# Editing a minibinder against Cupin

Target, Cupin: MAKNQTRRDFFLTAPLAAAATLSLSEHTLFASTGATQATDAPAAGQFQLFTADTLQGYIKSLQAAPGNHQLSGSKTTPFTSVLTVETNKSAKEFEYHEHRDHIFQIIDGTTQYQLGGTPQNPRSTGPGEWLAPGSEGAKSVTLNKGDMLVIPRGMAHKRSTTASVTLLLISIQDVPPS

Starting minibinder: GIDLSKLSEAELEELIEELEEFLREEVEKRSGDDPFAYYEYEFEIAGKDYLFAIATFQNADGSYRIYEFVPYV

Predicted complex (target, then binder):
């Protein structure tokens, strides 16, 4: 008997001229992958204020449902900021970026980073973007509430959280070439 | 560059199929710690290769958002 094939639809967010055909393709793309279109990006040229009460509300929601909450920016802006809560979660690959620095502020809990070393079997996903299954000689550091970690561009990094961590990640990045 | 608005329905289906494979093999399997990711991938459309930029934001549950999907050439 032939194997049943479930076709998945996708969403496409590319900025294009043919709205009707592309809108169908966008719907098809995102539905198939479970992906959602980007939302919550701030309007260009506007300031953003996150009051302490607002941030605590985000943290409370994230502690109930761990994940990432985008505060500002996207891949095409000079910086991004993300609130993150992780519980019992470890990255499986090292990452490093030739054009992106990370600044972590630990708000609560504890996490561990493996940093540096010589990436093993690295693969590029795009210009300056790298993943590796391992990094020889990487050093492990533990981050506790109140700690700040700066990971400069080019440094391999992998985060592992055994219990829980709440953190703010600010990243500084080159704007992609036009 | 390629103009996606001018693709035939068959060409668009071809792109979607190849993009599905890329997303399954690279994006869904991604297990790094930076929720923002940037990819470049070559897609064959009507016998020609086109390079696309793909930018994503990864959620904790394995779902993701696509911020950018644009051809270079």
């Amino acid at each position: 008997m032939a194997k049943n094939q479930t076709r998945r639809d996708f969403f496409l967010t590319a900025p294009l001229a043919a709205a009707a055909t592309l809108s169908l393709s966008e719907h098809t793309l995102f539905a198939s992958t479970g992906a959602t279109q980007a939302t919550d990006a701030p309007a260009a040229g506007q300031f953003q204020l996150f009051t302490a009460d607002t941030l605590q509300g985000y943290i409370k929601s994230l502690q109930a449902a761990p994940g990432n909450h985008q505060l500002s920016g996207s891949k095409t802006t000079p910086f991004t900021s993300v609130l993150t809560v992780e519980t019992n979660k470890s990255a499986k690959e090292f990452e490093y970026h030739e054009h992106r620095d990370h600044i972590f502020q630990i708000i609560d809990g504890t996490t561990q980073y493996q940093l540096g070393g010589t990436p093993q079997n690295p693969r590029s996903t795009g210009p300056g973007e790298w993943l590796a299954p391992g990094s020889e000689g990487a050093k492990s550091v533990t981050l506790n509430k109140g700690d700040m970690l700066v990971i400069p561009r080019g440094m391999a990094h992998k985060r592992s959280t055994t219990a829980s961590v709440t953190l703010l990640l600010i990243s500084i990045q080159d704007v992609p070439p036009s | 560059g390629i103009d996606l608005s001018k693709l035939s329905e068959a060409e668009l289906e071809e792109l979607i199929e190849e993009l599905e494979e890329f997303l399954r093999e690279e994006v869904e399997k991604r297990s790094g710690d930076d929720p923002f990711a940037y990819y470049e991938y070559e897609f064959e459309i009507a016998g020609k290769d086109y390079l696309f930029a793909i930018a994503t934001f990864q959620n904790a549950d394995g779902s993701y958002r696509i911020y950018e999907f644009v051809p270079y050439v």

All structures and binding effects described here come from a prediction model, not from laboratory experiments.

## Asp34Ile and Ala37Ile

What happens when isoleucine replaces the binder's loop residue Asp34 and first-strand residue Ala37?

Prediction: The mutant is strongly disfavored by the calculation, so the starting design remains the parent sequence. Asp34 hydrogen-bonds to target His97 and His102 and forms a salt bridge with target Arg100, while Ala37 has no steady partner. The mutant cannot be placed reliably, plausibly because a hydrocarbon side chain cannot make those polar bonds, though neither edit is tested alone.

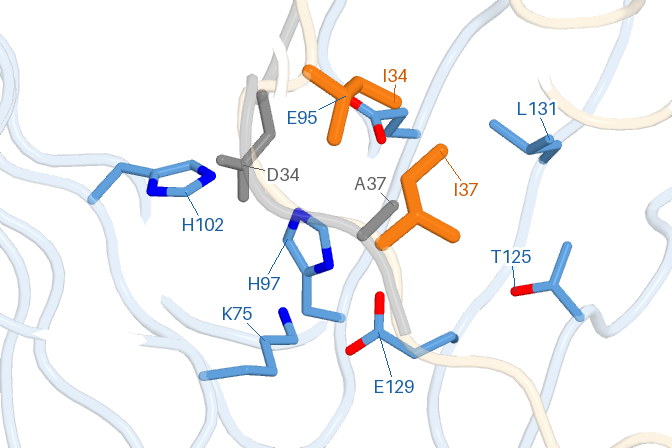
Asp34Ile and Ala37Ile are overlaid on the parent pose, with old side chains gray, new ones orange, and target residues including His97 and His102 blue. In every panel, a dashed line is a polar contact in that particular model; some don't hold up in repeat predictions, and the text doesn't count them.

## Leu19Trp and Val70Ile

How does the binder fare with Leu19Trp in its helix and Val70Ile in its third strand?

Prediction: It is predicted to bind much more weakly, and both edits are dropped. Leu19 only grazes target Leu29, and Val70 rests against target Pro15. The larger side chains may fit poorly, but the mutant has no dependable pose to confirm this.

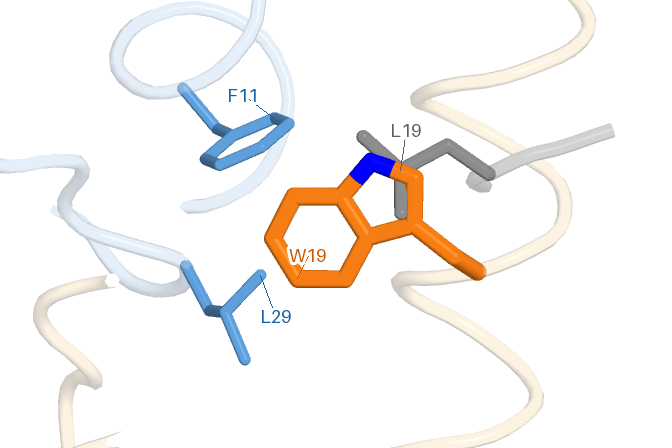
Leu19Trp is shown with target Phe11 and Leu29.

## Ser5Asp and Asp34Tyr

What follows from the binder loop edits Ser5Asp and Asp34Tyr?

Prediction: The pair is expected to hurt badly and is discarded. Ser5 has no consistent contact, whereas tyrosine at 34 removes the charge that pairs with target Arg100 and adds a bulky ring. No convincing complex emerges. Together with the isoleucine mutant, this suggests that the polar site prefers a small acid.

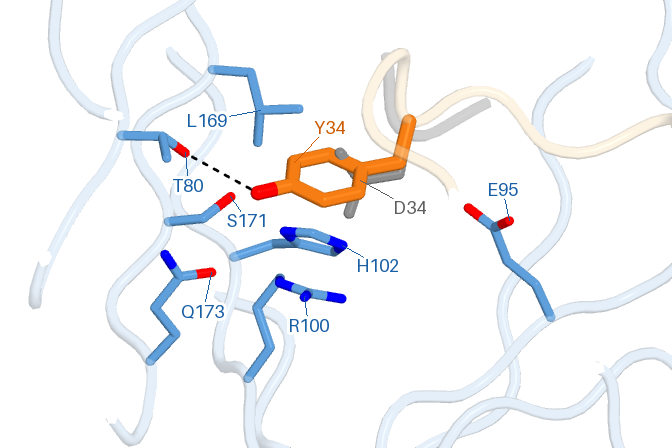
Asp34Tyr appears with target Glu95, Arg100 and His102.

## Leu19Ile and Tyr64Ile

Do Leu19Ile in the binder's helix and Tyr64Ile in its third strand help or hurt?

Prediction: They are predicted to impair binding, so the parent sequence stays. Leu19 brushes target Leu29, and Tyr64 skims target Thr33 through Thr36. Such light contacts do not explain why the mutant's placement becomes uncertain.

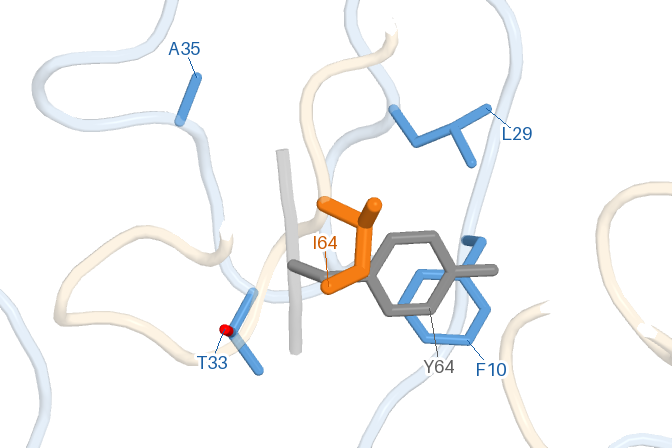
Tyr64Ile is drawn with target Phe10, Leu29, Thr33 and Ala35.

## Leu19Ile and Arg65Asn

What if Leu19Ile comes with the binder's third-strand edit Arg65Asn?

Prediction: This mutant is disfavored by the calculation and is not kept. Arg65 forms a salt bridge with target Asp40 and hydrogen-bonds to target Gln70 and the Thr39 backbone. Shorter, neutral asparagine cannot make that bridge, and no reliable pose results. However, both mutants containing Leu19Ile fare worse, so the helix edit may be responsible.

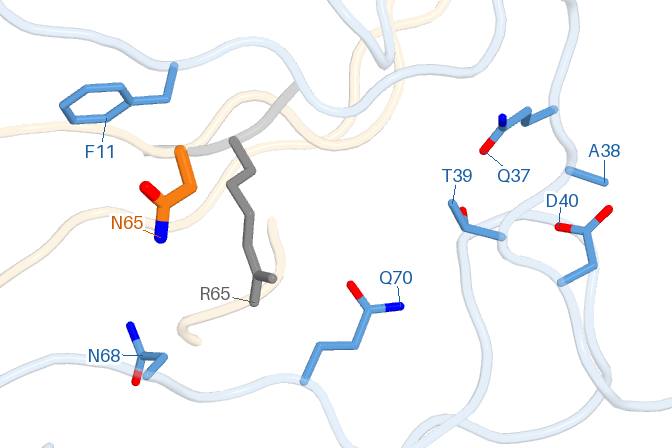
Arg65Asn is shown with target Thr39, Asp40 and Gln70.

## Asp33Glu and Phe36Ala

How does binding respond to Asp33Glu in a binder loop and Phe36Ala in the strand that follows?

Prediction: Much weaker binding is predicted, and the parent sequence is retained. Asp33 hydrogen-bonds to target Tyr113, His157 and the Arg159 backbone. Phe36 nestles against target Gln70, Ser74, Thr80, Val82 and Arg100. The mutant has no trustworthy pose: the longer acid may disturb the hydrogen bonds, alanine may leave a cavity, or both.

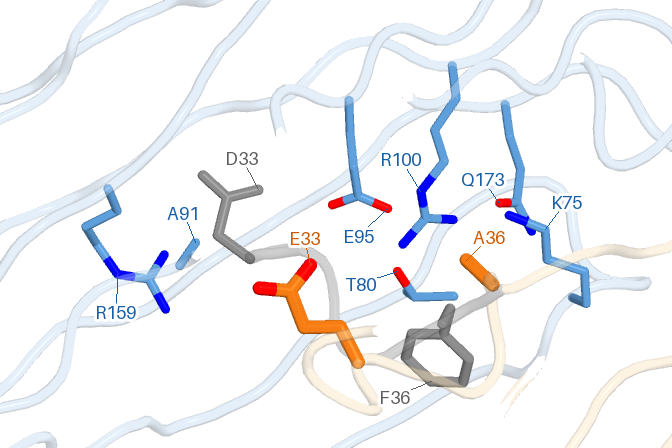
Asp33Glu and Phe36Ala are overlaid on the parent pose with target Thr80, Glu95, Arg100 and Arg159.

## Ser63Asn and Tyr67Arg

What is the effect of Ser63Asn and Tyr67Arg, both in the binder's third strand?

Prediction: The mutant is predicted to bind more tightly and becomes the parent sequence. Arg67 keeps the tyrosine's hydrogen bond to target Gln70 but loses its packing against target Ser74. Position 63 gives up a faint touch on target Gly34.

The binder also shifts, so that its Tyr38 gains hydrogen bonds to target Arg100 and Gln173 while its Phe36, Glu40 and Ala60 lose some packing. The benefit may lie in this repositioning, and neither edit can take the credit alone.

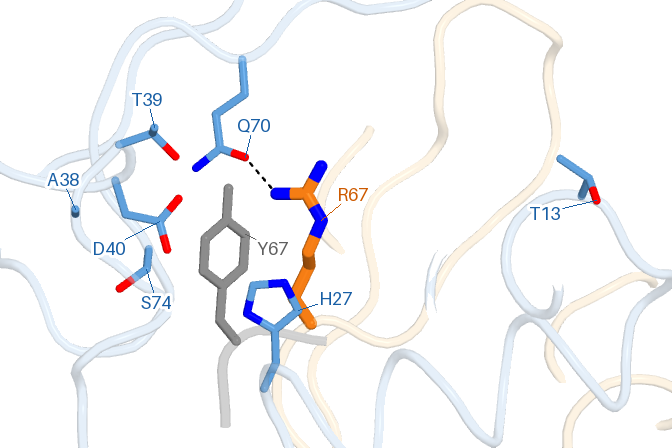
Tyr67Arg appears with target Asp40, Gln70 and Ser74.

## Leu23Ile and Glu40Asp

How does the binder fare with Leu23Ile in the helix and Glu40Asp in the first strand?

Prediction: The calculation strongly disfavors the pair, which is dropped. Leu23 has no steady contact in this parent. Glu40 pairs backbone to backbone with target Thr125 and leans on target Pro127. The mutant's pose is unresolved; one possible reason is that aspartate, a poor strand former, destabilizes the pairing.

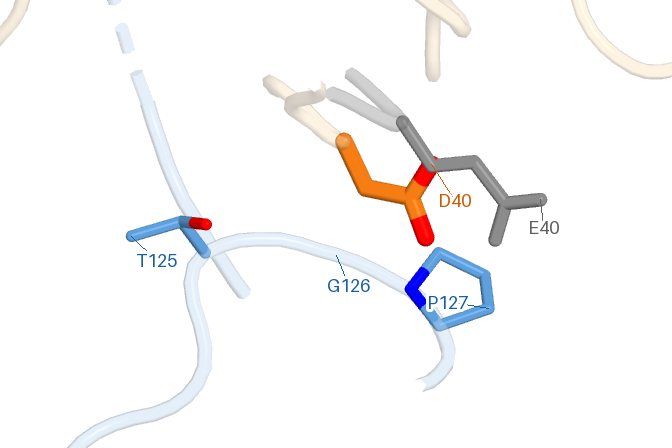
Glu40Asp is drawn with target Thr125, Gly126 and Pro127.

## Leu4Ile and Ala60Thr

What comes of Leu4Ile in the binder's opening loop and Ala60Thr in its second strand?

Prediction: These edits are expected to help, and both are carried forward. Position 4 loses a glancing contact with target Thr28. Thr60, like the alanine, only skims target Ala65 through Gly67, and it no longer reaches target Asn68. The edited sites thus explain little.

Elsewhere, a shift lets binder Asp34 regain its hydrogen bond to target His97. Binder Tyr38 trades its bonds to target Arg100 and Gln173 for packing against target Pro127, so those bonds appear dispensable.

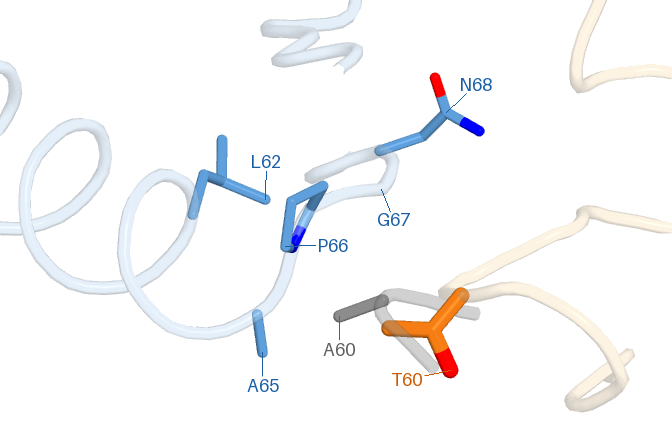
Ala60Thr is shown with target Ala65, Pro66, Gly67 and Asn68.

## Phe36Pro and Ile66Asp

Do Phe36Pro and Ile66Asp, in the binder's first and third strands, help or hurt?

Prediction: They are predicted to impair binding severely, leaving the parent sequence unchanged. Phe36 fills a patch around target Thr80 and Val82, and Ile66 lies against target Leu29. The mutant finds no credible placement. Both edits remove hydrophobic surface, and proline also lacks the backbone NH that strands use for pairing, so packing or folding could suffer.

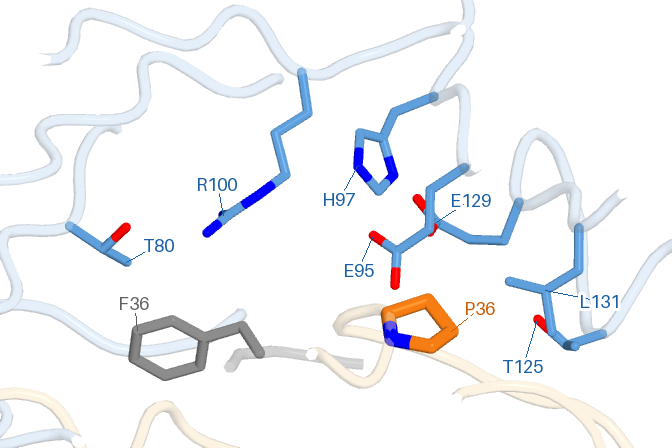
Phe36Pro is overlaid on the parent pose with target Thr80, His97 and Arg100.

## Ser31Leu and Arg65Trp

What happens with Ser31Leu in the loop after the binder's helix and Arg65Trp in its third strand?

Prediction: Binding is expected to be far weaker, and neither edit is kept. Ser31 makes backbone hydrogen bonds with target Lys92 and Glu93, and its hydroxyl also bonds to the Lys92 backbone. Arg65 now rests on target Thr28. With no reliable mutant pose, the cause is open: leucine may suit this polar edge poorly, or tryptophan may be too bulky.

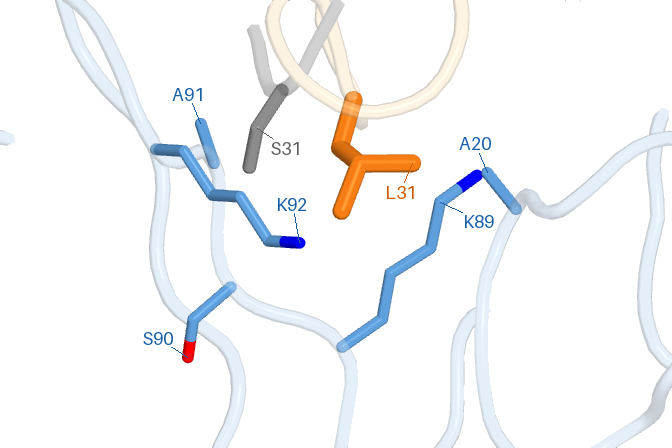
Ser31Leu appears with target Lys89, Ser90, Ala91 and Lys92.

## Ser31Asp and Glu40Val

How does binding respond to the binder's loop edit Ser31Asp and first-strand edit Glu40Val?

Prediction: The mutant is favored by the calculation and becomes the parent sequence. Asp31 loses the serine's side-chain bond but keeps the backbone pairing with target Lys92 and Glu93, adding a bond from its own backbone to Glu93. Val40 preserves the pairing with target Thr125 and the packing against target Gly126 and Pro127.

Aspartate may suit the nearby lysine, and valine generally favors strands, but their contributions cannot be separated. As the pose adjusts, binder Glu13 gains a salt bridge with target Arg8 and binder Tyr72 meets target Pro127. Binder Asp33 loses its bond to target Tyr113, and binder Asp34 and Phe36 lose some packing.

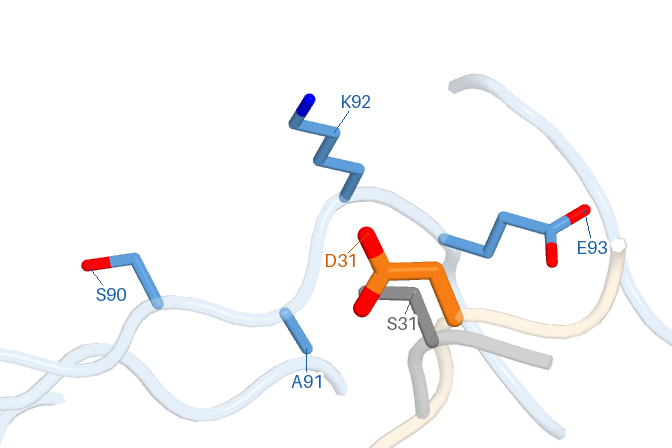
Ser31Asp is drawn with target Ser90 through Glu93.

## Phe36Glu and Thr60Ala

What follows from Phe36Glu in the binder's first strand and Thr60Ala in its second?

Prediction: The pair is expected to hurt greatly and is discarded. Phe36 sits against target Gln70, Thr80 and Val82, whereas Thr60 makes only marginal contact. The mutant cannot be positioned with confidence. Since alanine at 60 is tolerated in earlier parents, the likelier cause is a charge replacing the ring on a partly nonpolar patch.

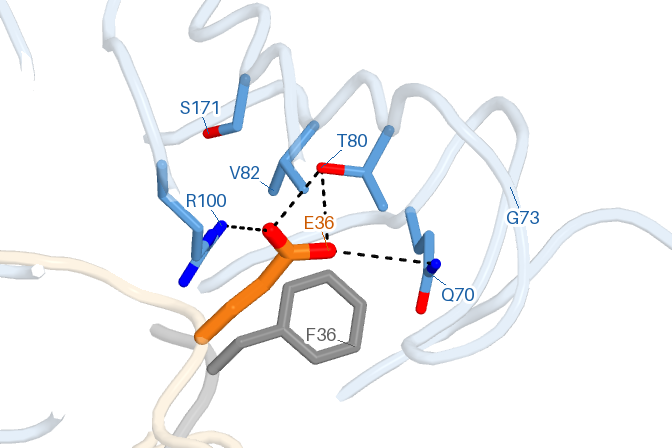
Phe36Glu is shown with target Gln70, Thr80 and Val82.

## Phe57Asp and Asn59Thr

What is the effect of Phe57Asp and Asn59Thr in the binder's second strand?

Prediction: The mutant is predicted to bind far more weakly, so the parent sequence stands. Phe57 covers target Asn68, His69, Gln70 and Val82, and Asn59 pairs with the backbone of target Asn68. No dependable pose remains. Threonine could in principle keep a backbone bond, so suspicion falls mainly on exchanging the ring for a small acid.

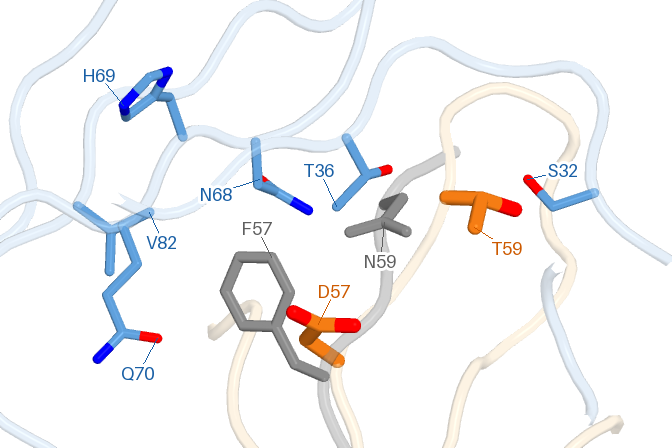
Phe57Asp and Asn59Thr appear with target Asn68, His69, Gln70 and Val82.

## Asp33Glu and Tyr38Phe

How does the binder fare with the loop edit Asp33Glu and the first-strand edit Tyr38Phe?

Prediction: The calculation strongly disfavors this mutant, and it is not kept. Phe38 retains the tyrosine's contacts with target Lys75, Thr125 and Glu129 and adds target Pro127. Glu33 hydrogen-bonds to target Tyr113 and His157 but loses the aspartate's bonds to target Glu95 and Arg159, while staying near Glu95's negative charge.

The pose shifts, and binder Asp31 loses its bonds to target Glu93. Both mutants containing Asp33Glu fare badly, suggesting that the extra methylene pushes the loop out of place.

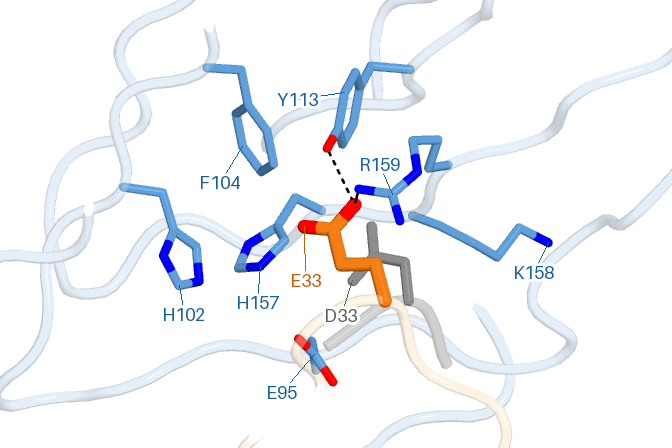
Asp33Glu is drawn with target Glu95, Tyr113, His157 and Arg159.

## The resulting design

The best design carries Leu4Ile, Ser31Asp, Glu40Val, Ala60Thr, Ser63Asn and Tyr67Arg. It has a confidently modelled interface and is predicted to bind much more tightly than the start.

Final sequence: GIDISKLSEAELEELIEELEEFLREEVEKRDGDDPFAYYVYEFEIAGKDYLFAIATFQNTDGNYRIREFVPYV

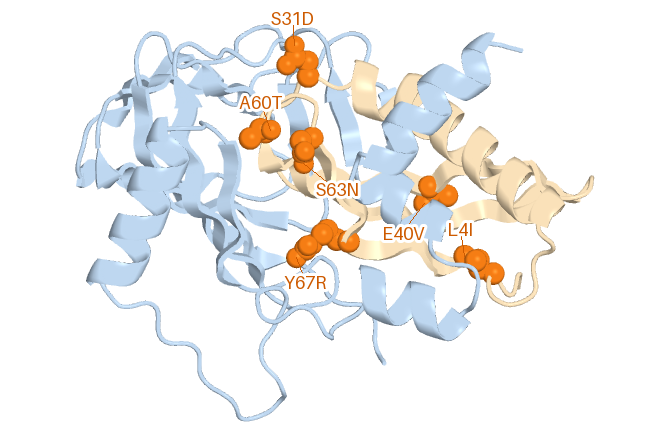
The final complex shows the target in pale blue and the binder in pale orange, with side chains that differ from the start as orange spheres.

## What Cupin wants from a binder

The predictions favor short acids in the loop after the binder's helix: Asp31 along target Lys92 and Glu93, Asp33 at target His157 and Arg159, and Asp34 at target His97, Arg100 and His102. They also favor aromatic rings at binder positions 36 and 57, against target Gln70 and Val82, and a strand-compatible residue such as valine at 40, paired with target Thr125. In the final model, binder Arg67 bonds to target Gln70, while the binder's helix engages target Arg8 and Phe11.

Because the edits come in pairs, preferences at single positions remain inferences. With that caution, the predictions argue against leucine at binder position 31, a longer acid at 33, bulky uncharged residues at 34, aspartate at 40, replacing Leu19, and removing the ring at 36 or 57.